# Reading a nanobody interface with CutA1

The starting design is a nanobody (VHH) set against CutA1, a divalent ion tolerance protein from Alphaproteobacteria.

Target sequence: MTEDAAMIVIYTTLPSEEDAQKLGSALVEEKLAACVNILPGMVSIYRWQGAVENGNEAVMLVKTRKSLKVQVMREISARHPYTVPAILVFEPSDVAASYLEWLCNQTATSR

Starting nanobody: EVQLLESGGGEVQPGGSLRLSCAASGFTFSSYEMSWYRQAPGKQREWVSVINRGGSTNYAESVKGRFTISRDNAKNTLYLQMSSLRAEDTAVYYCVRSVPLNRLRKGEQGDYWGQGTLVTVKP

Computed backbone of the complex, before any changes:
């Protein structure tokens, strides 16, 4: 199969901005992501042991090529501080052409 | 070094009241939701009540309206006020700090349990 010139956004949540910075920096340095966006101050609402709970977390949006999906999901899971992290893949319906070109250049291996 | 030390158990007549306390140490108490569980002789542990970080509470149906959970973050203490006690409330009561899997860090324990305090409601 030939490599697809398409991108994805991987959504994951982390316990803190510091955790997100560590993981996100590693993904970008290794060219597994073109960039990551970190949104601190996320309020998580969930049910636990019969009660509705909340907690503070950070959202990280990982922008990368679709062809790297399996590899990047594996690396996020392996390096994630949580035992059962939320890791969700979104496929944009459209992408500005120059942004997609830049993203592909940022995730290209070698040379 | 997480410690949870329950006290306040004892014998009581039906319809009576008891207040259980749980002294917490070794962690930032105000940052965690806290729960009470109980185990009657020959039965599995059952959840009784929970209080979250912000003070919101929930209760098992069997104790609603009779038990009140509360916390004092300044004293690192969890409470369970029990009233209208019945024979079926006889159990060892446990103070518990727990974290769900989707918020549990790798390498940490998810649950810490106290040693328990016995409540006996005389028949």

Numbering runs sequentially along each chain, not by an antibody scheme. The nanobody's CDR1, CDR2 and nearby framework meet the target's W48–E53 stretch, where two strands join through a turn. Binder S35, Y37 and S98 all hydrogen-bond to target Q49 in that turn. CDR3 reaches the target's S77–V84 segment and forms salt bridges with its D19 and E57.

Every structure and every effect on binding here is a computational judgment, not a measurement. Each trial modifies the incumbent, the best design so far.

## 1. P100→M and R105→D

What happens when CDR3 takes both P100→M and R105→D?

Result: Predicted affinity decreases. The variant cannot be placed reliably, so its contacts are unknown. In the incumbent, P100 rests against target W48 and R105 pairs with target D19. An aspartate might repel D19, but either replacement could be responsible.

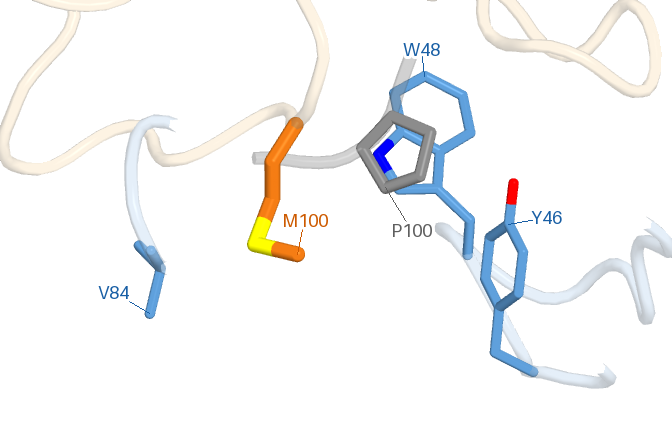
P100→M, with the old side chain in gray, the new in orange, and target Y46, W48 and V84 in blue. Throughout, dashed lines are the polar contacts of just the one model drawn; a bond that most other predictions lack is treated as absent in the text.

## 2. I51→H and N52→K

How does CDR2 respond to I51→H with N52→K?

Result: The pair is predicted to diminish binding. I51 has no consistent target contact, whereas N52 hydrogen-bonds to the backbone of target V52. Lysine may forfeit that bond, or histidine may disturb the nanobody's fold; the new arrangement is too uncertain to tell.

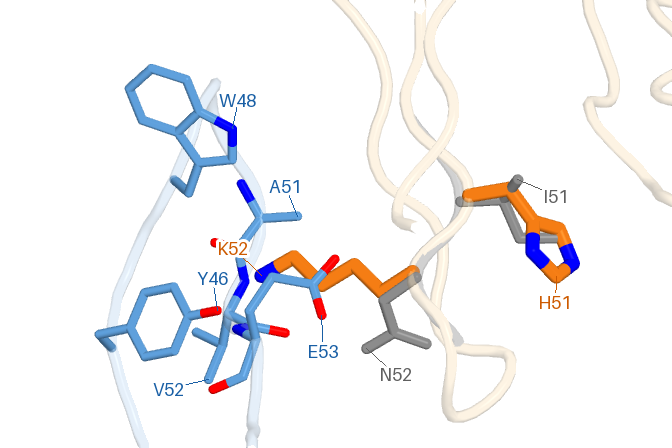
N52→K and I51→H, overlaid on the earlier pose, near target W48, A51, V52 and E53.

## 3. E33→P and L101→P

What do two prolines, E33→P in CDR1 and L101→P in CDR3, do?

Result: Predicted affinity is far higher, and this becomes the incumbent. P33 gives up a hydrogen bond to target W48 but stays against it, and removes a negative charge beside target E53. Binder R53 now contacts that glutamate. P101 keeps the contact with target V84 and adds a backbone hydrogen bond to target T83, while target Q49 trades its bond with binder S98 for bonds with W47 and N58. Relief of charge repulsion is a plausible explanation, though this trial cannot separate the replacements.

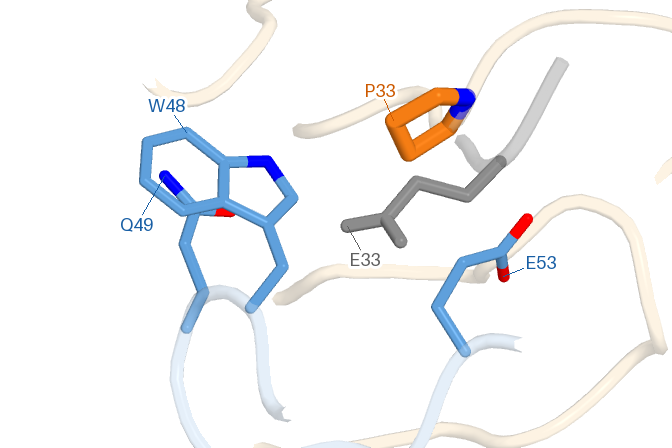
E33→P beside target W48, Q49 and E53.

## 4. K106→L

What if K106→L makes this CDR3 side chain hydrophobic?

Result: The variant is predicted to bind far more weakly. K106 hydrogen-bonds to the backbone of target S77, A78 and H80 at a helix end, where exposed carbonyl oxygens typically welcome a positive charge. Leucine's side chain cannot make such bonds, which may explain the drop, although no dependable pose emerges.

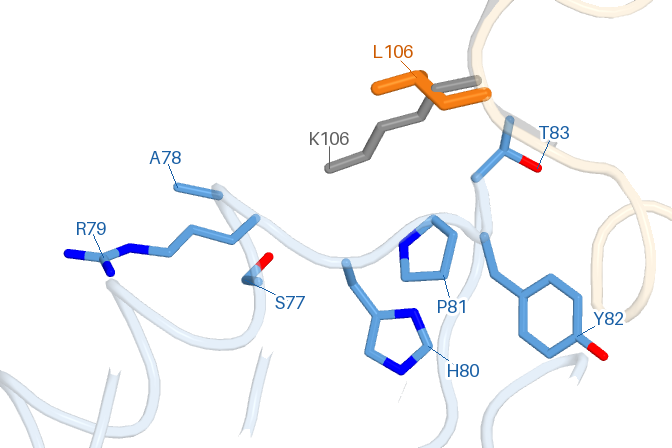
K106→L beside the target's S77–T83 segment.

## 5. G54→K and V99→L

How do G54→K in CDR2 and V99→L in CDR3 fare together?

Result: Predicted affinity is lower. K54 settles against target N54, and L99, like the valine, only grazes target W48. Backbone bonds appear elsewhere, but binder P33 loses contact with target W48, and binder W47 with target Q49. Those losses may outweigh the gains.

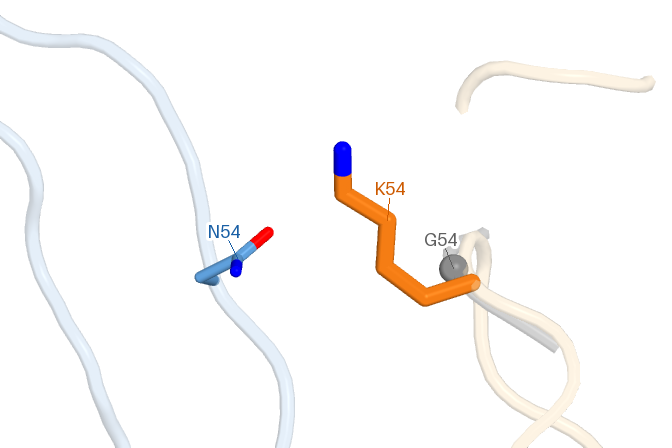
G54→K next to target N54.

## 6. G110→P

What follows from G110→P, late in CDR3?

Result: The replacement is predicted to boost binding and is carried forward. Neither residue contacts the target consistently, and a salt bridge between binder R53 and target E53 is lost, so contacts do not explain the gain. Proline may stiffen the loop in a useful shape.

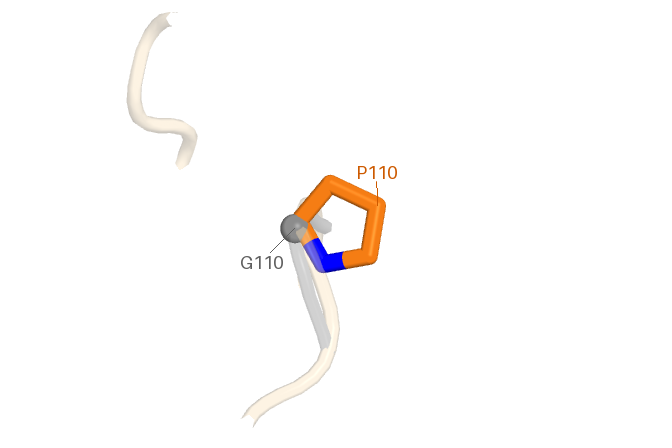
G110→P, with no target residue near enough to draw.

## 7. N102→F

What does an aromatic ring do in CDR3, with N102→F?

Result: The change is predicted to be neutral, and the incumbent stays. N102 only brushes target Y82 and V84. F102 lies against target Y46, and binder R103 gains hydrogen bonds to target Y46 and Y82. Extra contacts need not raise predicted affinity.

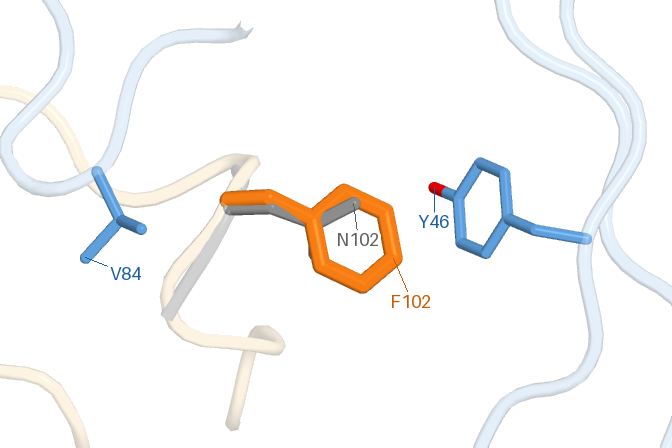
N102→F near target Y46 and V84.

## 8. K106→D

What if K106→D reverses this position's charge?

Result: Predicted affinity decreases sharply. The main-chain bond to target P81 survives, but the bonds to target S77, A78 and H80 vanish, along with the surrounding packing. Taken with the leucine trial, this suggests that the site favors lysine's long, positive, hydrogen-donating side chain.

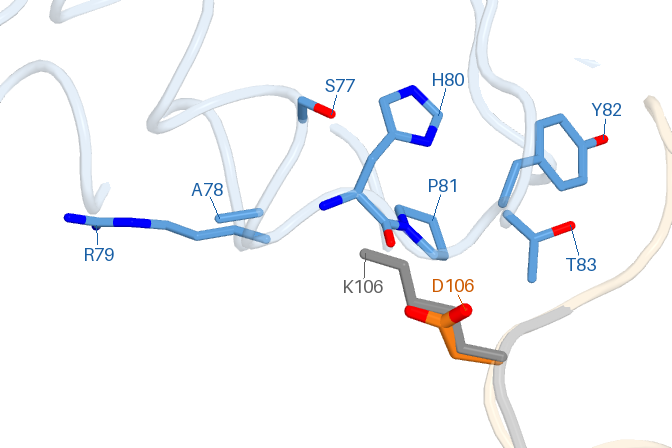
K106→D alongside target residues S77 through T83.

## 9. V50→Y and R53→G

Where do V50→Y and R53→G, both in CDR2, lead?

Result: Together they are predicted to be strongly deleterious. V50's contact with target Q49 gives way to a tyrosine bond to the backbone of target V52, and G53 loses arginine's hold on target E53 and N54. Binder S98 gains bonds, but S35 and W47 lose theirs to target Q49. Crowding, lost packing or both could be the cause.

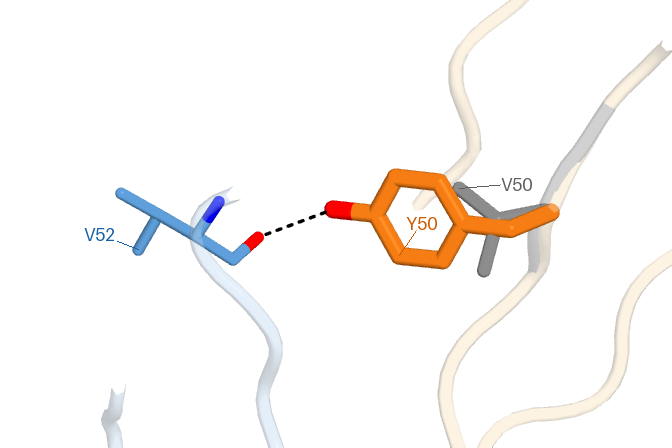
V50→Y near target V52, with the old binder overlaid on the new pose.

## 10. P33→Q and N102→F

What happens when P33→Q accompanies N102→F?

Result: This design is predicted to bind more weakly. F102 again meets target Y46, and its neutral showing alone points toward position 33. Q33 swaps proline's packing against target W48 for a bond to that residue's backbone, while binder S35 and W47 lose their bonds to target Q49. A compact nonpolar residue seems better suited here.

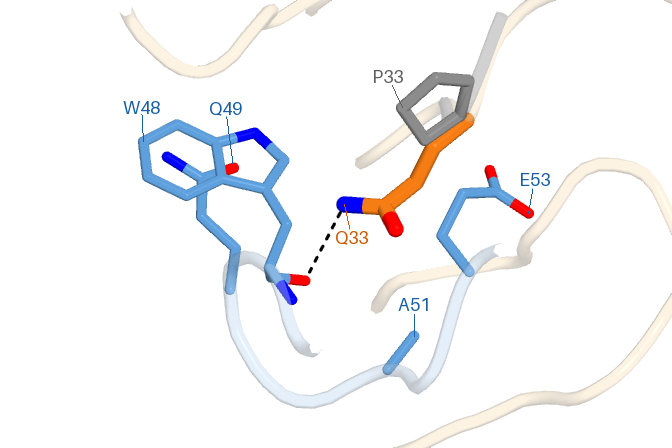
P33→Q among target W48, Q49, A51 and E53.

## 11. T57→M

How does T57→M in CDR2 compare with the incumbent?

Result: Predicted affinity is about the same, so threonine stays. Either side chain only skims target A51. Binder N52 and S56 gain bonds to the target backbone, without evident benefit.

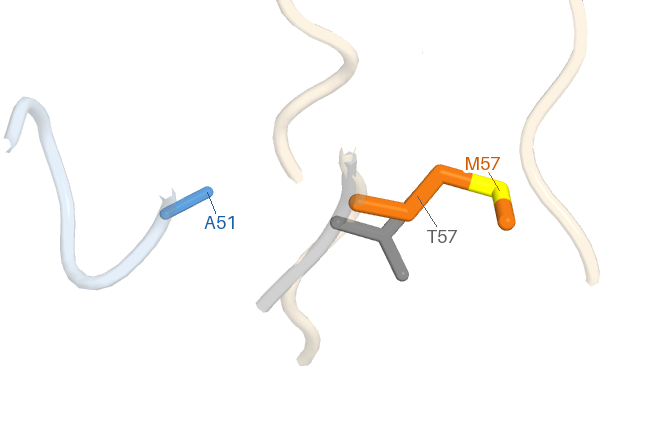
T57→M beside target A51.

## 12. N58→R and K106→L

What comes of combining N58→R in CDR2 with K106→L?

Result: Predicted affinity is much lower. The incumbent's N58 bonds to the backbone of target Q49 and touches target G50, but the variant has no trustworthy placement to compare. K106→L alone gives a large drop in trial 4, so arginine's own effect remains unknown.

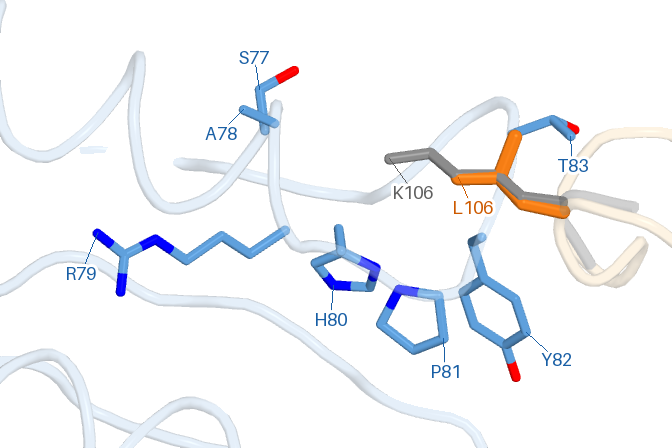
K106→L with target S77, A78, H80 and their neighbors.

## 13. P101→L

What does P101→L, a return to the starting residue, bring?

Result: Predicted affinity increases, making this the incumbent. Both residues touch target V84 and bond through their backbone to target T83, so local contacts do not explain the difference. Elsewhere, binder N52 gains a bond to the backbone of target A51. The reversal suggests that E33→P drives the gain in trial 3.

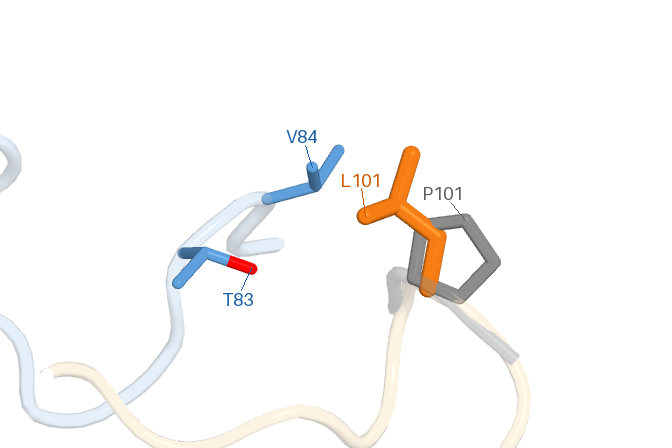
P101→L next to target T83 and V84.

## 14. S35→L

How does CDR1 take S35→L?

Result: The replacement is predicted to be deleterious. Leucine touches target Q49 but cannot reproduce serine's hydrogen bond. Q49 also loses its bond with binder Y37 and its packing with binder W47, suggesting that the added bulk disturbs a polar network.

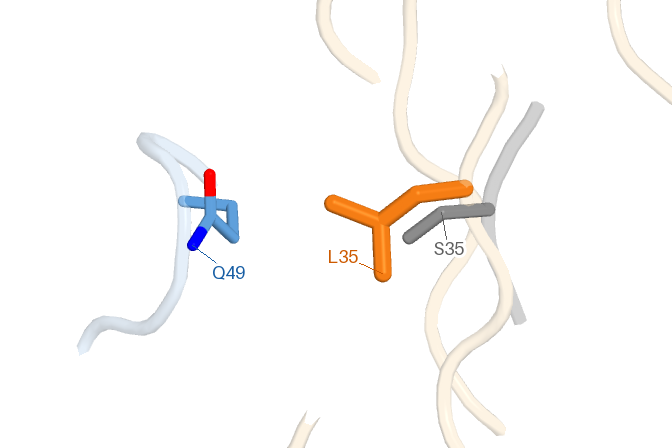
S35→L beside target Q49.

## 15. V50→Q

What if V50→Q puts a polar side chain in CDR2?

Result: It is predicted to diminish binding greatly. Q50 still touches target Q49 and adds a bond to the backbone of target W48, but binder W47 and N58 lose their bonds to Q49. Like tyrosine, glutamine is larger and more polar than valine, and may unsettle the target's turn.

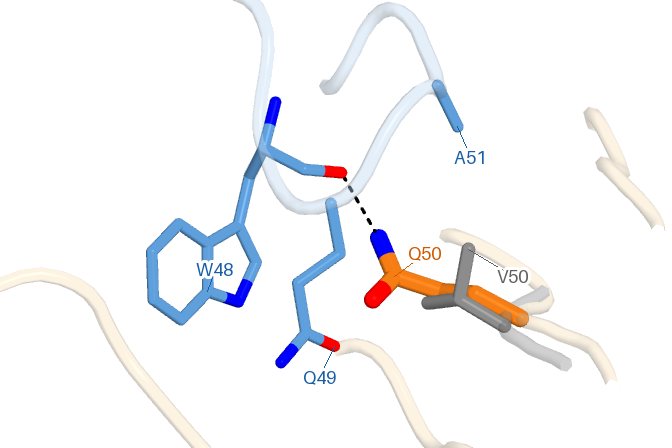
V50→Q near target W48, Q49 and A51.

## 16. Y32→F and S56→G

What is the effect of removing two hydroxyls, through Y32→F in CDR1 and S56→G in CDR2?

Result: The pair is predicted to be neutral and is not kept. Neither aromatic residue engages the target steadily. G56 gives up serine's bond to the backbone of target V52 and only lightly touches target A51.

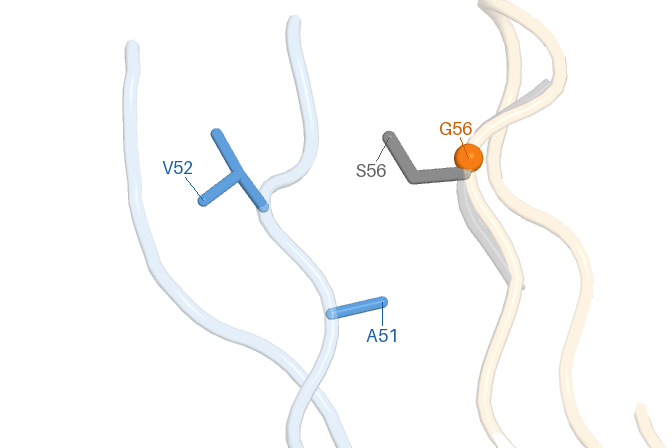
S56→G beside target A51 and V52.

## 17. S56→G

How does S56→G behave alone?

Result: Predicted affinity is essentially unchanged, and the incumbent stands. The bond to target V52 again disappears, as does binder R53's contact with target N54. Both appear dispensable.

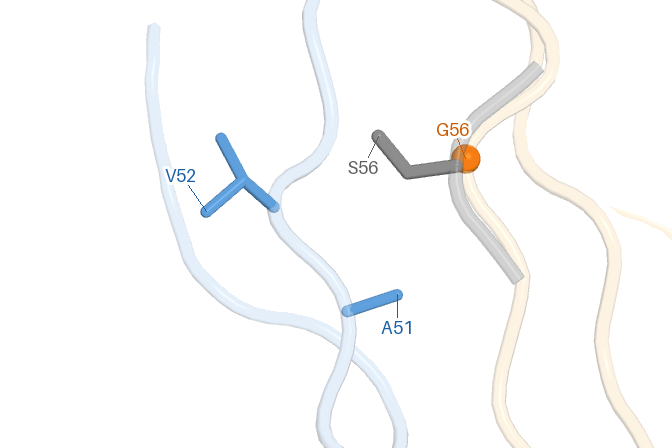
S56→G with target A51 and V52 nearby.

## What this target wants from a binder

The best design overall is: EVQLLESGGGEVQPGGSLRLSCAASGFTFSSYPMSWYRQAPGKQREWVSVINRGGSTNYAESVKGRFTISRDNAKNTLYLQMSSLRAEDTAVYYCVRSVPLNRLRKGEQPDYWGQGTLVTVKP

It carries E33→P and G110→P, has a confidently modelled interface, and is predicted to bind far more tightly than the start.

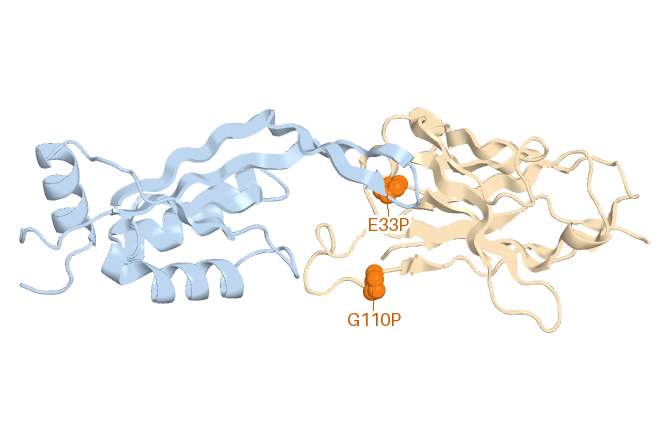
The whole final complex, with the target in pale blue, the binder in pale orange, and the side chains from E33→P and G110→P as orange spheres.

The predictions favor two anchors. Around target W48 and Q49, they favor proline at binder position 33, a small hydrogen-bonding serine at 35 and a compact hydrophobic valine at 50, supported by binder Y37, W47 and N58. At the target's helix end, they favor lysine at binder position 106, donating hydrogen bonds to the backbone.

Elsewhere in CDR3, they prefer leucine at 101, against target V84, and proline at 110, away from the interface. Binder R103 and R105 keep their salt bridges to target E57 and D19, although neither is tested alone. Positions 32, 56, 57 and 102 tolerate the replacements tried.

The predictions argue against a negative charge beside target E53, bulkier residues around target Q49, and a hydrophobic or acidic residue in place of binder K106. A new contact is unlikely to help if it loosens either anchor.